The target was a PAS domain-containing protein from the Patescibacteria group, possibly just one domain of it.

Target sequence: MAEDTHHEHLIKELTQLLEPVLTGSPQAVYLYLDDTHKACNQKFADLIGYTSPEEWVANENPIDDVDEEDQERTVKAYMNASTNLKASEEKINLVKKDGEKISVEVIFVPLSYRNEIFVLHFIERR

Starting nanobody (VHH), numbered sequentially along the chain: QVQLQESGGGLVQPGGSLRLSCAASGTTIENGHLGWYRQAPGKERELVASIFSHDLTYYAESVEGRFTISRDNVKNTLYLQMNSLKPEDTAMYYCRDHPRGSWGQGTQVTVSS

This is the structural model for those sequences.
């Protein structure tokens, strides 16, 4: 599909531009355009129990990585960041692949790239 | 090929109601991130409402409490129920399938006394 190819191109380009952040950050980091166009570093994959970033990217329902009680607040934080272009912070629980809940602090950082808004997430275990 | 077709717009008096529809083909809207946007003349397109997996919703502050986004997975159709309409709601309304970046052609809503 032409639309899928465009977003696929954008996520690849931005991931390459942000490679120093993804590989150099001591934090878990992920970049999100939508459920099927996203990227993360290995630290994030490790944090939530995935073998690799590619395995996490293949999951088209990443909201399920957020504890059910925190899903609405997480979506609201994401939408506020992407809509208002303002960074924010939330304390939420994530659910690892094996079902273990972990407490984290997430910083939502919106960025504009080629007329699309991406949100970069920096995650610290609490 | 993803195609989105909006309908349900029209001319309405302040305080009135409209229900917009967005029929989707070429994709399933069951669990996707979908949204309604609007664009008034001379302004940038702005988000009105979004719906996500598990029917999690988000509303722009200007419409919260007055508009309701929903979807019907059987009809593969996204809806926007608009109540208590104000002249400020006058705009072309578009639906969007976020994962594919697809936009519909729009439906005009005009609120005027």
């Amino acid at each position: 599909m032409a639309e899928d190819t465009h977003h696929e191109h954008l996520i690849k380009e931005l991931t390459q531009l942000l490679e120093p952040v993804l590989t150099g950050s001591p934090q878990a980091v992920y970049l999100y355009l939508d459920d099927t166009h996203k990227a993360c570093n290995q630290k994030f994959a490790d944090l939530i129990g995935y073998t690799s970033p590619e395995e996490w990217v293949a999951n088209e329902n990443p909201i399920d990585d957020v504890d059910e009680e925190d899903q609405e607040r997480t979506v609201k934080a994401y939408m506020n960041a992407s809509t208002n272009l303002k960074a924010s912070e939330e304390k939420i629980n994530l659910v690892k692949k094996d079902g273990e809940k972990i407490s984290v602090e997430v910083i939502f950082v919106p960025l504009s790239y080629r007329n699309e808004i991406f949100v970069l997430h920096f995650i610290e275990r609490r | 090929q993803v195609q989105l077709q909006e309908s349900g717009g029209g001319l309405v008096q302040p305080g009135g109601s409209l229900r917009l529809s967005c029929a989707a083909s070429g994709t399933t809207i069951e669990n996707g991130h979908l949204g309604w946007y609007r664009q008034a003349p001379g302004k940038e397109r702005e988000l009105v409402a979004s719906i996500f997996s598990h029917d999690l919703t988000y509303y722009a502050e200007s419409v919260e409490g007055r508009f309701t986004i929903s979807r019907d997975n059987v009809k593969n159709t996204l809806y926007l129920q608009m109540n208590s309409l104000k002249p400020e709601d006058t705009a072309m309304y578009y639906c969007r399938d976020h994962p594919r970046g697809s936009w519909g052609q729009g439906t005009q809503v005009t609120v005027s006394s």

All structures and changes in binding described here came from computer prediction, and none was measured in the lab.

## Design 1: positions 99 and 100

With p.Pro99His/p.Arg100Thr in CDR3, the binder was predicted to be looser than the starting design. Pro99 and Arg100 had only grazed the target, around its Asp4 and His7. The new His99 packed against target Thr36 and hydrogen-bonded to it, while Thr100 remained marginal. That gain does not explain the decline, although losing proline's rigidity or a positive charge near acidic target residues may have mattered. The starting design remained the current lead.

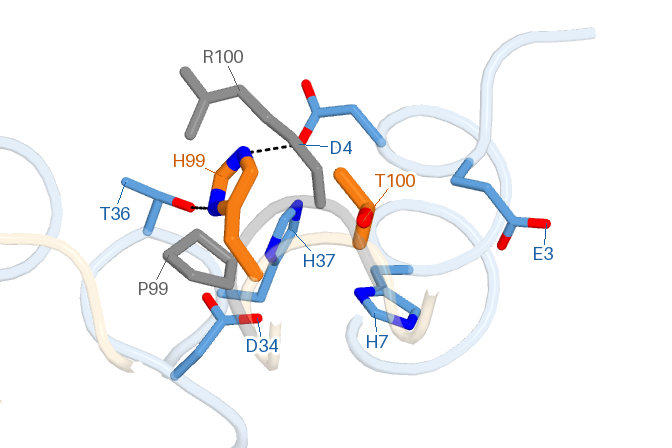
Close-up of p.Pro99His/p.Arg100Thr with target Asp4, His7, Asp34 and Thr36, showing old side chains in gray, new ones in orange and target residues in blue. Dashes in these pictures mark polar contacts in a single prediction; the text goes by what most predictions agree on, which may be fewer bonds.

## Design 2: positions 58 and 100

Carrying p.Tyr58Asp/p.Arg100Lys, in CDR2 and CDR3 respectively, the binder was expected to bind the target less well, and neither substitution was kept. Tyr58 had lain against Lys76 and Met79 on a target helix and hydrogen-bonded to Asn80. Asp58 reached only Lys76, forming a salt bridge. Lys100 paired with target Asp34 and packed against His7, Leu33 and Glu116.

The pose shifted, bringing binder His98 to target Met79 and Ser82 but breaking the salt bridge from binder Arg96 to target Glu116. The new charge pairs apparently did not make up for what was lost.

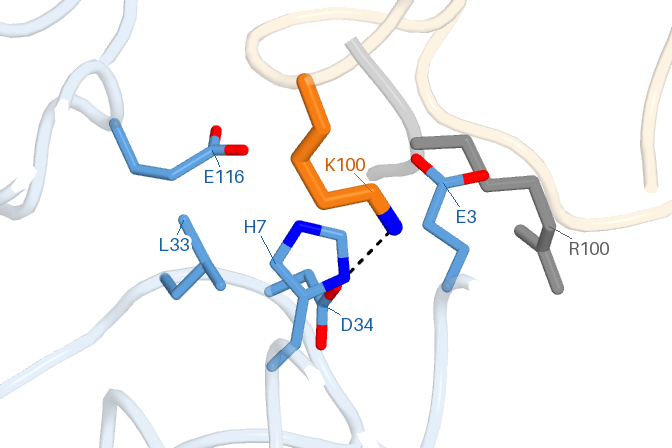
Close-up of p.Arg100Lys with target His7, Leu33, Asp34 and Glu116, the old binder laid onto the new pose.

## Design 3: positions 58 and 96

Predicted binding after p.Tyr58Thr/p.Arg96Val remained comparable, and the current lead stayed in place. The binder adopted a different pose, with Thr58 against target Glu72, Val75 and Lys76 and no hydrogen bond to Asn80. In CDR3, Val96 could not reproduce arginine's salt bridge to target Glu116 and only brushed Thr83. Because the binder had moved, this said little about whether threonine could replace tyrosine in the original arrangement.

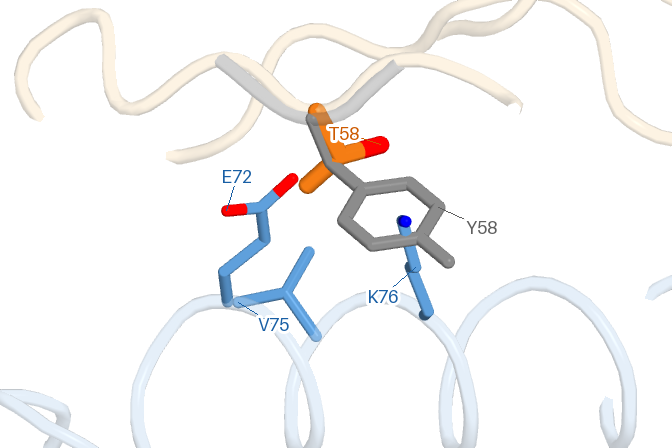
Close-up of p.Tyr58Thr with target Glu72, Val75 and Lys76, the old binder laid onto the new pose.

## Design 4: positions 99 and 101

The CDR3 pair p.Pro99Ile/p.Gly101Tyr was predicted to make the binder tighter, and this design became the current lead. Gly101, with no side chain, had merely skimmed target Glu3 and His7. Tyr101 packed against His7 and Asp34 and hydrogen-bonded to Asp34, bridging a target helix and strand. Ile99 made no lasting contact. Elsewhere, the binder's framework residue Leu47 picked up target Thr83, and the salt bridge from Arg96 to target Glu116 disappeared.

Tyrosine suits such a site, offering a ring to lie against histidine and a hydroxyl to donate to a carboxylate. It was the likelier source of the gain, but replacing the proline could also have helped by freeing the loop.

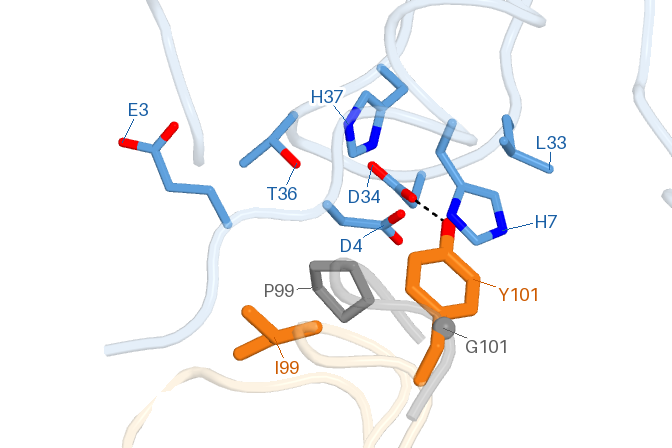
Close-up of p.Pro99Ile/p.Gly101Tyr with target Asp4, His7, Asp34 and Thr36.

## Design 5: positions 52 and 58

With p.Phe52Asp/p.Tyr58Phe in CDR2, the binder was expected to bind far worse than the current lead. No reliable pose emerged, so only the old contacts could be read. Phe52 had covered target Val75 and Met79, a hydrophobic patch where a carboxylate would be costly to bury. Phe58 lacked the hydroxyl for hydrogen bonding to target Asn80. Either substitution could have been responsible, and both were dropped.

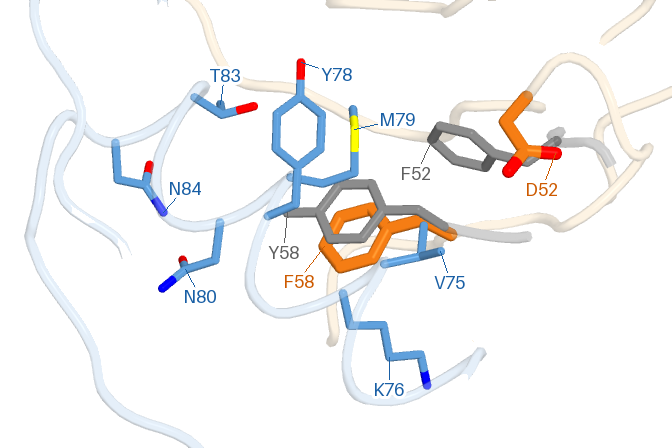
Close-up of p.Phe52Asp/p.Tyr58Phe with target Val75, Lys76, Met79 and Asn80.

## Design 6: positions 26 and 101

Modelled binding deteriorated sharply after p.Gly26Leu/p.Tyr101Thr, leaving the current lead unchanged. Position 26, in CDR1, had no persistent target contact with either residue. Thr101 packed against target Glu3 and His7 but lost both the packing and the hydrogen bond at Asp34. Threonine was probably too short to span the site, though replacing a flexible glycine might also have strained CDR1.

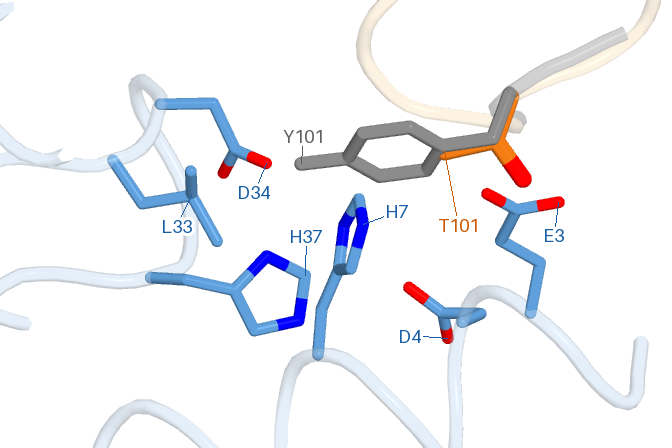
Close-up of p.Tyr101Thr with target Glu3, His7 and Asp34.

## Design 7: position 52

The single CDR2 substitution p.Phe52Leu gave a binder predicted to be looser than the current lead, and it was set aside. Leu52 still packed against target Val75 but no longer against Met79. Hydrophobicity alone therefore seemed insufficient: the broad phenyl ring could cover both residues, and aromatic rings also interact favorably with methionine sulfur.

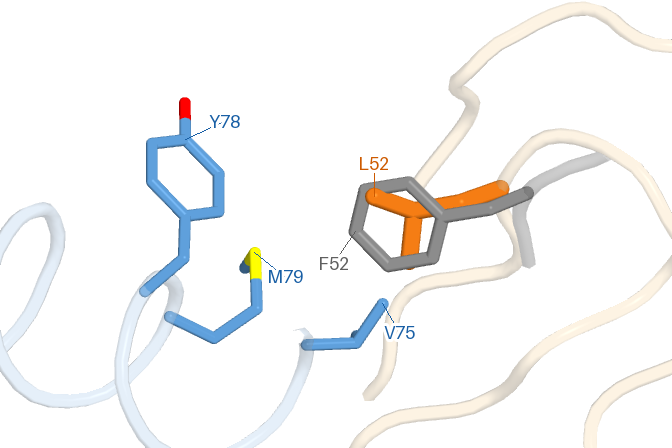
Close-up of p.Phe52Leu with target Val75, Tyr78 and Met79.

## Design 8: positions 56 and 101

With p.Leu56Tyr/p.Tyr101Glu in place, the binder was expected to hold the target less well, so the current lead stood. In CDR2, Tyr56 retained leucine's packing against target Gln71, Glu72 and Val75 and added a hydrogen bond to Gln71. Glu101 packed against target His6 and His7 and hydrogen-bonded to the His7 backbone, but it lost Asp34 and sat close to the similarly charged Glu116.

Binder Phe52 and Ile99 gained target Tyr78 and Asp34 respectively, while Leu47 lost Thr83 and Tyr58 lost Lys76. An acid in acidic surroundings was the more obvious liability, but Tyr56 was not assessed separately.

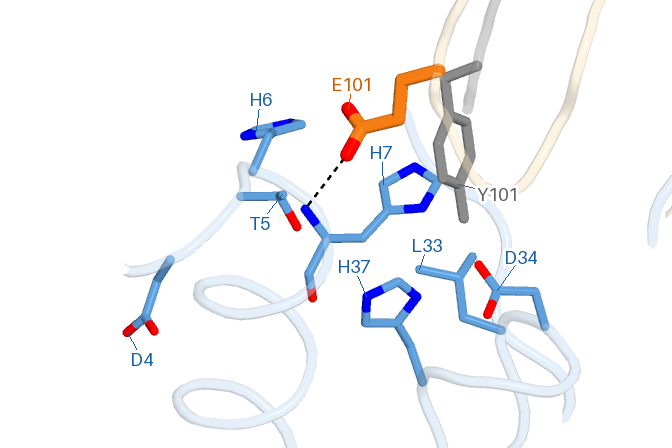
Close-up of p.Tyr101Glu with target His6, His7 and Asp34.

## Design 9: position 58

Predicted binding fell steeply after p.Tyr58Ser alone, and the substitution was not kept. The model could not place this binder with confidence. Serine retains a hydroxyl but holds it close to the backbone, with no ring to lie across target Lys76 and Met79. The result suggested that this pose relied on tyrosine's reach and surface area.

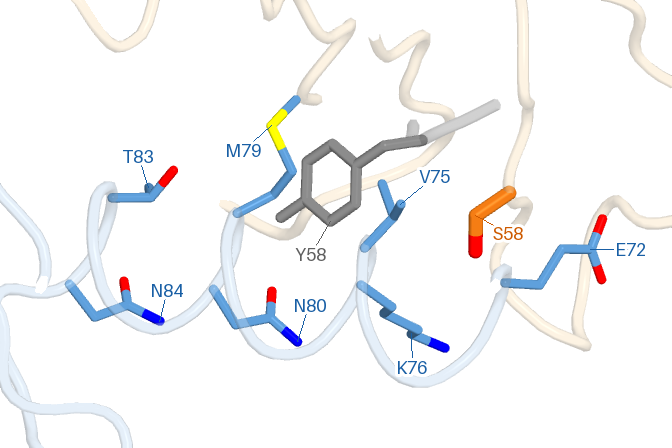
Close-up of p.Tyr58Ser with target Lys76, Met79 and Asn80.

## Design 10: positions 54 and 56

The CDR2 pair p.His54Lys/p.Leu56Arg was predicted to leave the binder much looser than the current lead, and it was discarded. His54 had hydrogen-bonded to target Asp64, and Leu56 had rested against Gln71, Glu72 and Val75. Positive charges might seem suited to this acidic neighborhood, yet no convincing pose was found. The long, flexible side chains may have failed to reproduce the fit of the compact ones, and their separate effects were unknown.

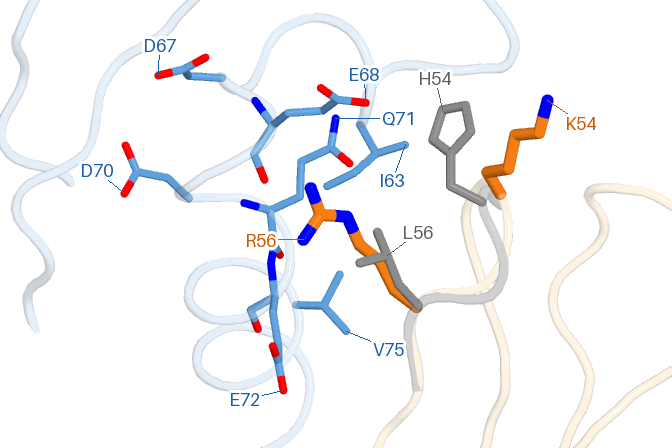
Close-up of p.His54Lys/p.Leu56Arg with target Ile63, Gln71, Glu72 and Val75, the variant laid onto the earlier design's pose.

## Design 11: positions 50 and 58

Bearing p.Ser50Pro/p.Tyr58Phe in CDR2, the binder was expected to bind far more weakly, and the current lead was retained. The pose changed. Pro50 packed against target Met79, which serine had only grazed, while Phe58 lay against Glu72 and Val75, away from tyrosine's partners Lys76, Met79 and Asn80. Either the missing hydroxyl or a backbone distorted by proline could have displaced the binder.

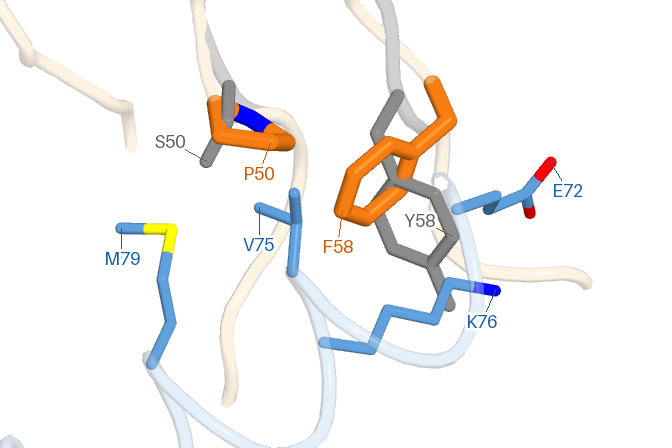
Close-up of p.Ser50Pro/p.Tyr58Phe with target Glu72, Val75, Lys76 and Met79, the old binder laid onto the new pose.

## Design 12: position 58

Computed binding deteriorated greatly after p.Tyr58Glu, which was not carried forward. Glutamate could in principle pair with target Lys76, but the binder found no dependable pose. As with aspartate in design 2, a complementary charge seemed a poor exchange for a ring covering target Met79 and a hydroxyl reaching Asn80.

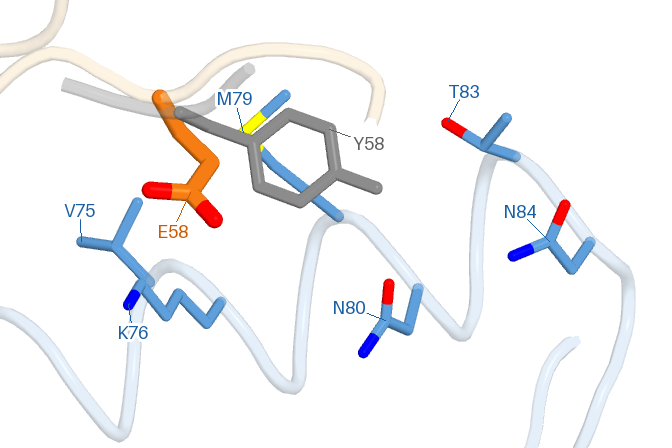
Close-up of p.Tyr58Glu with target Lys76, Met79 and Asn80.

## Design 13: position 56

With p.Leu56Met, the binder was predicted to be far looser than the current lead, so leucine stayed. Met56 packed against the same target residues, Gln71, Glu72 and Val75, and the contacts did not account for so large a drop. Possibly the branched leucine fitted more snugly or had less flexibility to lose on binding.

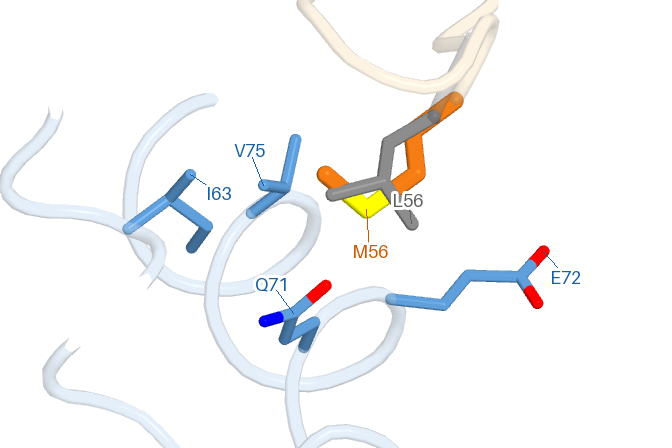
Close-up of p.Leu56Met with target Gln71, Glu72 and Val75.

## Design 14: positions 100 and 101

The CDR3 pair p.Arg100Lys/p.Tyr101Leu was expected to make the binder bind much worse, and it was rejected. Neither arginine nor lysine at position 100 engaged the target consistently here. Leu101 packed against target Glu3, Asp4 and His7 but lost Asp34, to which its side chain could offer no hydrogen bond. Threonine, glutamate and leucine had now each lost Asp34 in designs predicted to be weaker, pointing to that interaction, although each came with a second substitution.

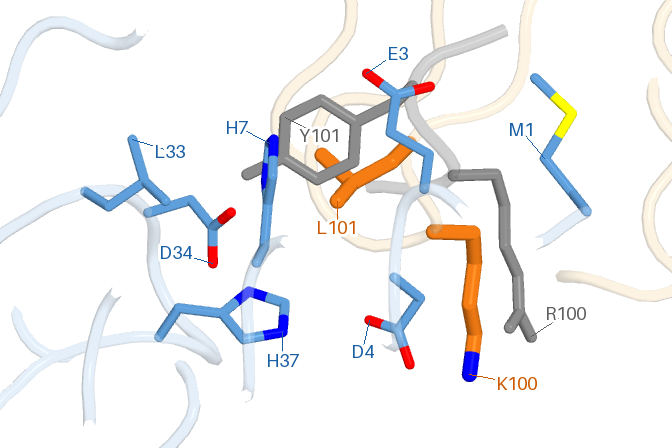
Close-up of p.Arg100Lys/p.Tyr101Leu with target Glu3, Asp4, His7 and Asp34.

## Design 15: position 50

Predicted binding dropped heavily after p.Ser50Pro on its own, and the current lead was unchanged. Pro50 again packed against target Met79. Binder Arg96 gained a salt bridge to target Glu3 and Tyr101 added packing against Glu3 and Asp4, while Leu47 lost Thr83. These mostly added contacts did not explain the decline. Proline lacks a backbone NH and may have disturbed the strand leading into the CDR2 loop. It also meant that the outcome of design 11 could not be pinned on Phe58.

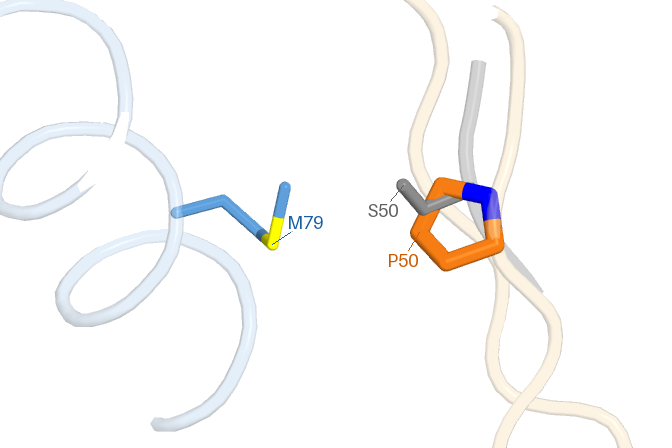
Close-up of p.Ser50Pro with target Met79.

## Design 16: position 53

With p.Ser53Arg in CDR2, the binder was predicted to be tighter, and this design became the current lead. Ser53 had hydrogen-bonded to Asn61 in a target loop. Arg53 kept a hydrogen bond to that residue, packed along Asn61, Ile63 and Asp64, and formed a salt bridge with Asp64. Binder Tyr58 also gained packing against target Asn80. Unlike the basic residues of design 10, this arginine left His54 and Leu56 in place, and it probably helped by extending the interface while preserving what serine had provided.

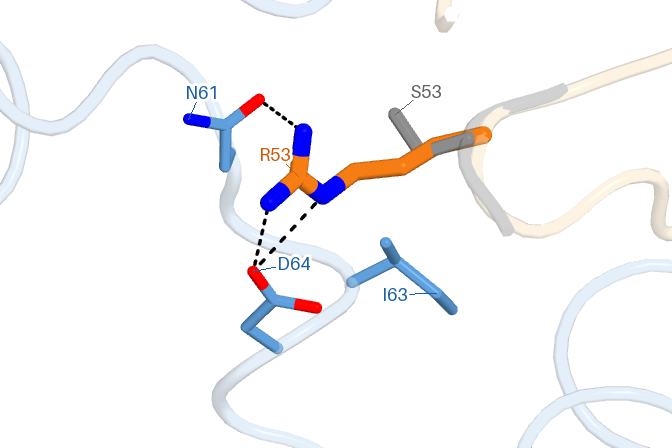
Close-up of p.Ser53Arg with target Asn61, Ile63 and Asp64.

## Design 17: positions 54 and 58

After p.His54Gln/p.Tyr58Thr in CDR2, the binder was expected to bind far worse than the current lead, and neither substitution was kept. There was no trustworthy pose to inspect. Glutamine might not have matched histidine's hydrogen bond to target Asp64, and threonine was probably too small to span Lys76, Met79 and Asn80. Thr58 had been tolerated in design 3, but in another sequence and an altered pose.

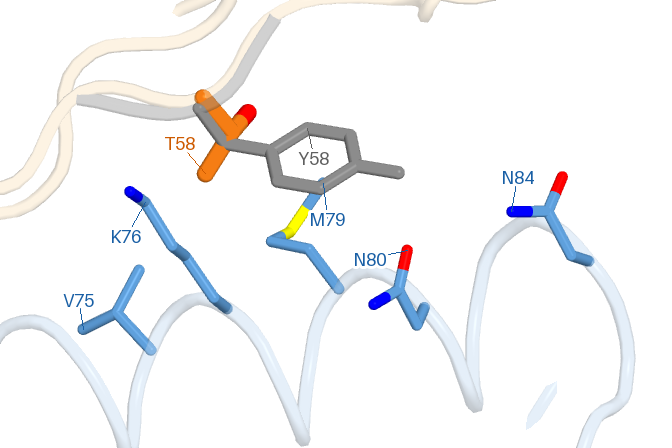
Close-up of p.Tyr58Thr with target Lys76, Met79 and Asn80, the variant laid onto the earlier design's pose.

## What the target wanted from a binder

The best design overall was design 16, carrying p.Ser53Arg/p.Pro99Ile/p.Gly101Tyr. It was predicted to bind far better than the starting nanobody, with moderate confidence in the modelled interface.

Final sequence: QVQLQESGGGLVQPGGSLRLSCAASGTTIENGHLGWYRQAPGKERELVASIFRHDLTYYAESVEGRFTISRDNVKNTLYLQMNSLKPEDTAMYYCRDHIRYSWGQGTQVTVSS

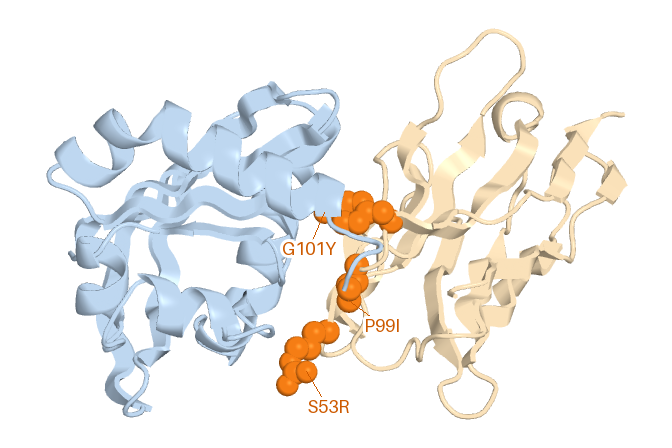
The whole final complex, with the target in pale blue, the binder in pale orange and the side chains that differ from the start as orange spheres.

The predictions favored an interface carried mainly by CDR2. Along the target helix from Gln71 to Asn84, they preferred an aromatic Phe52 over Val75 and Met79, a branched Leu56 against Gln71, Glu72 and Val75, and Tyr58 across Lys76 and Met79 with a hydrogen bond to Asn80. Framework Leu47 added packing against target Thr83 but was never varied. At target Asn61 to Asp64, they favored the long, positive Arg53 beside a hydrogen-bonding His54, though His54 was only replaced in paired substitutions. In CDR3, they favored Tyr101, introduced with Ile99, to pack against target His7 and hydrogen-bond to Asp34.

The predictions generally argued against small or acidic residues at binder position 58, and against leucine at 52, methionine at 56 and proline at 50. Paired substitutions also cast doubt on an acid at 52, basic residues at 54 and 56 together, and anything at 101 that gave up target Asp34. New hydrogen bonds and salt bridges were not enough in themselves, and appeared most useful when the existing CDR2 packing stayed intact.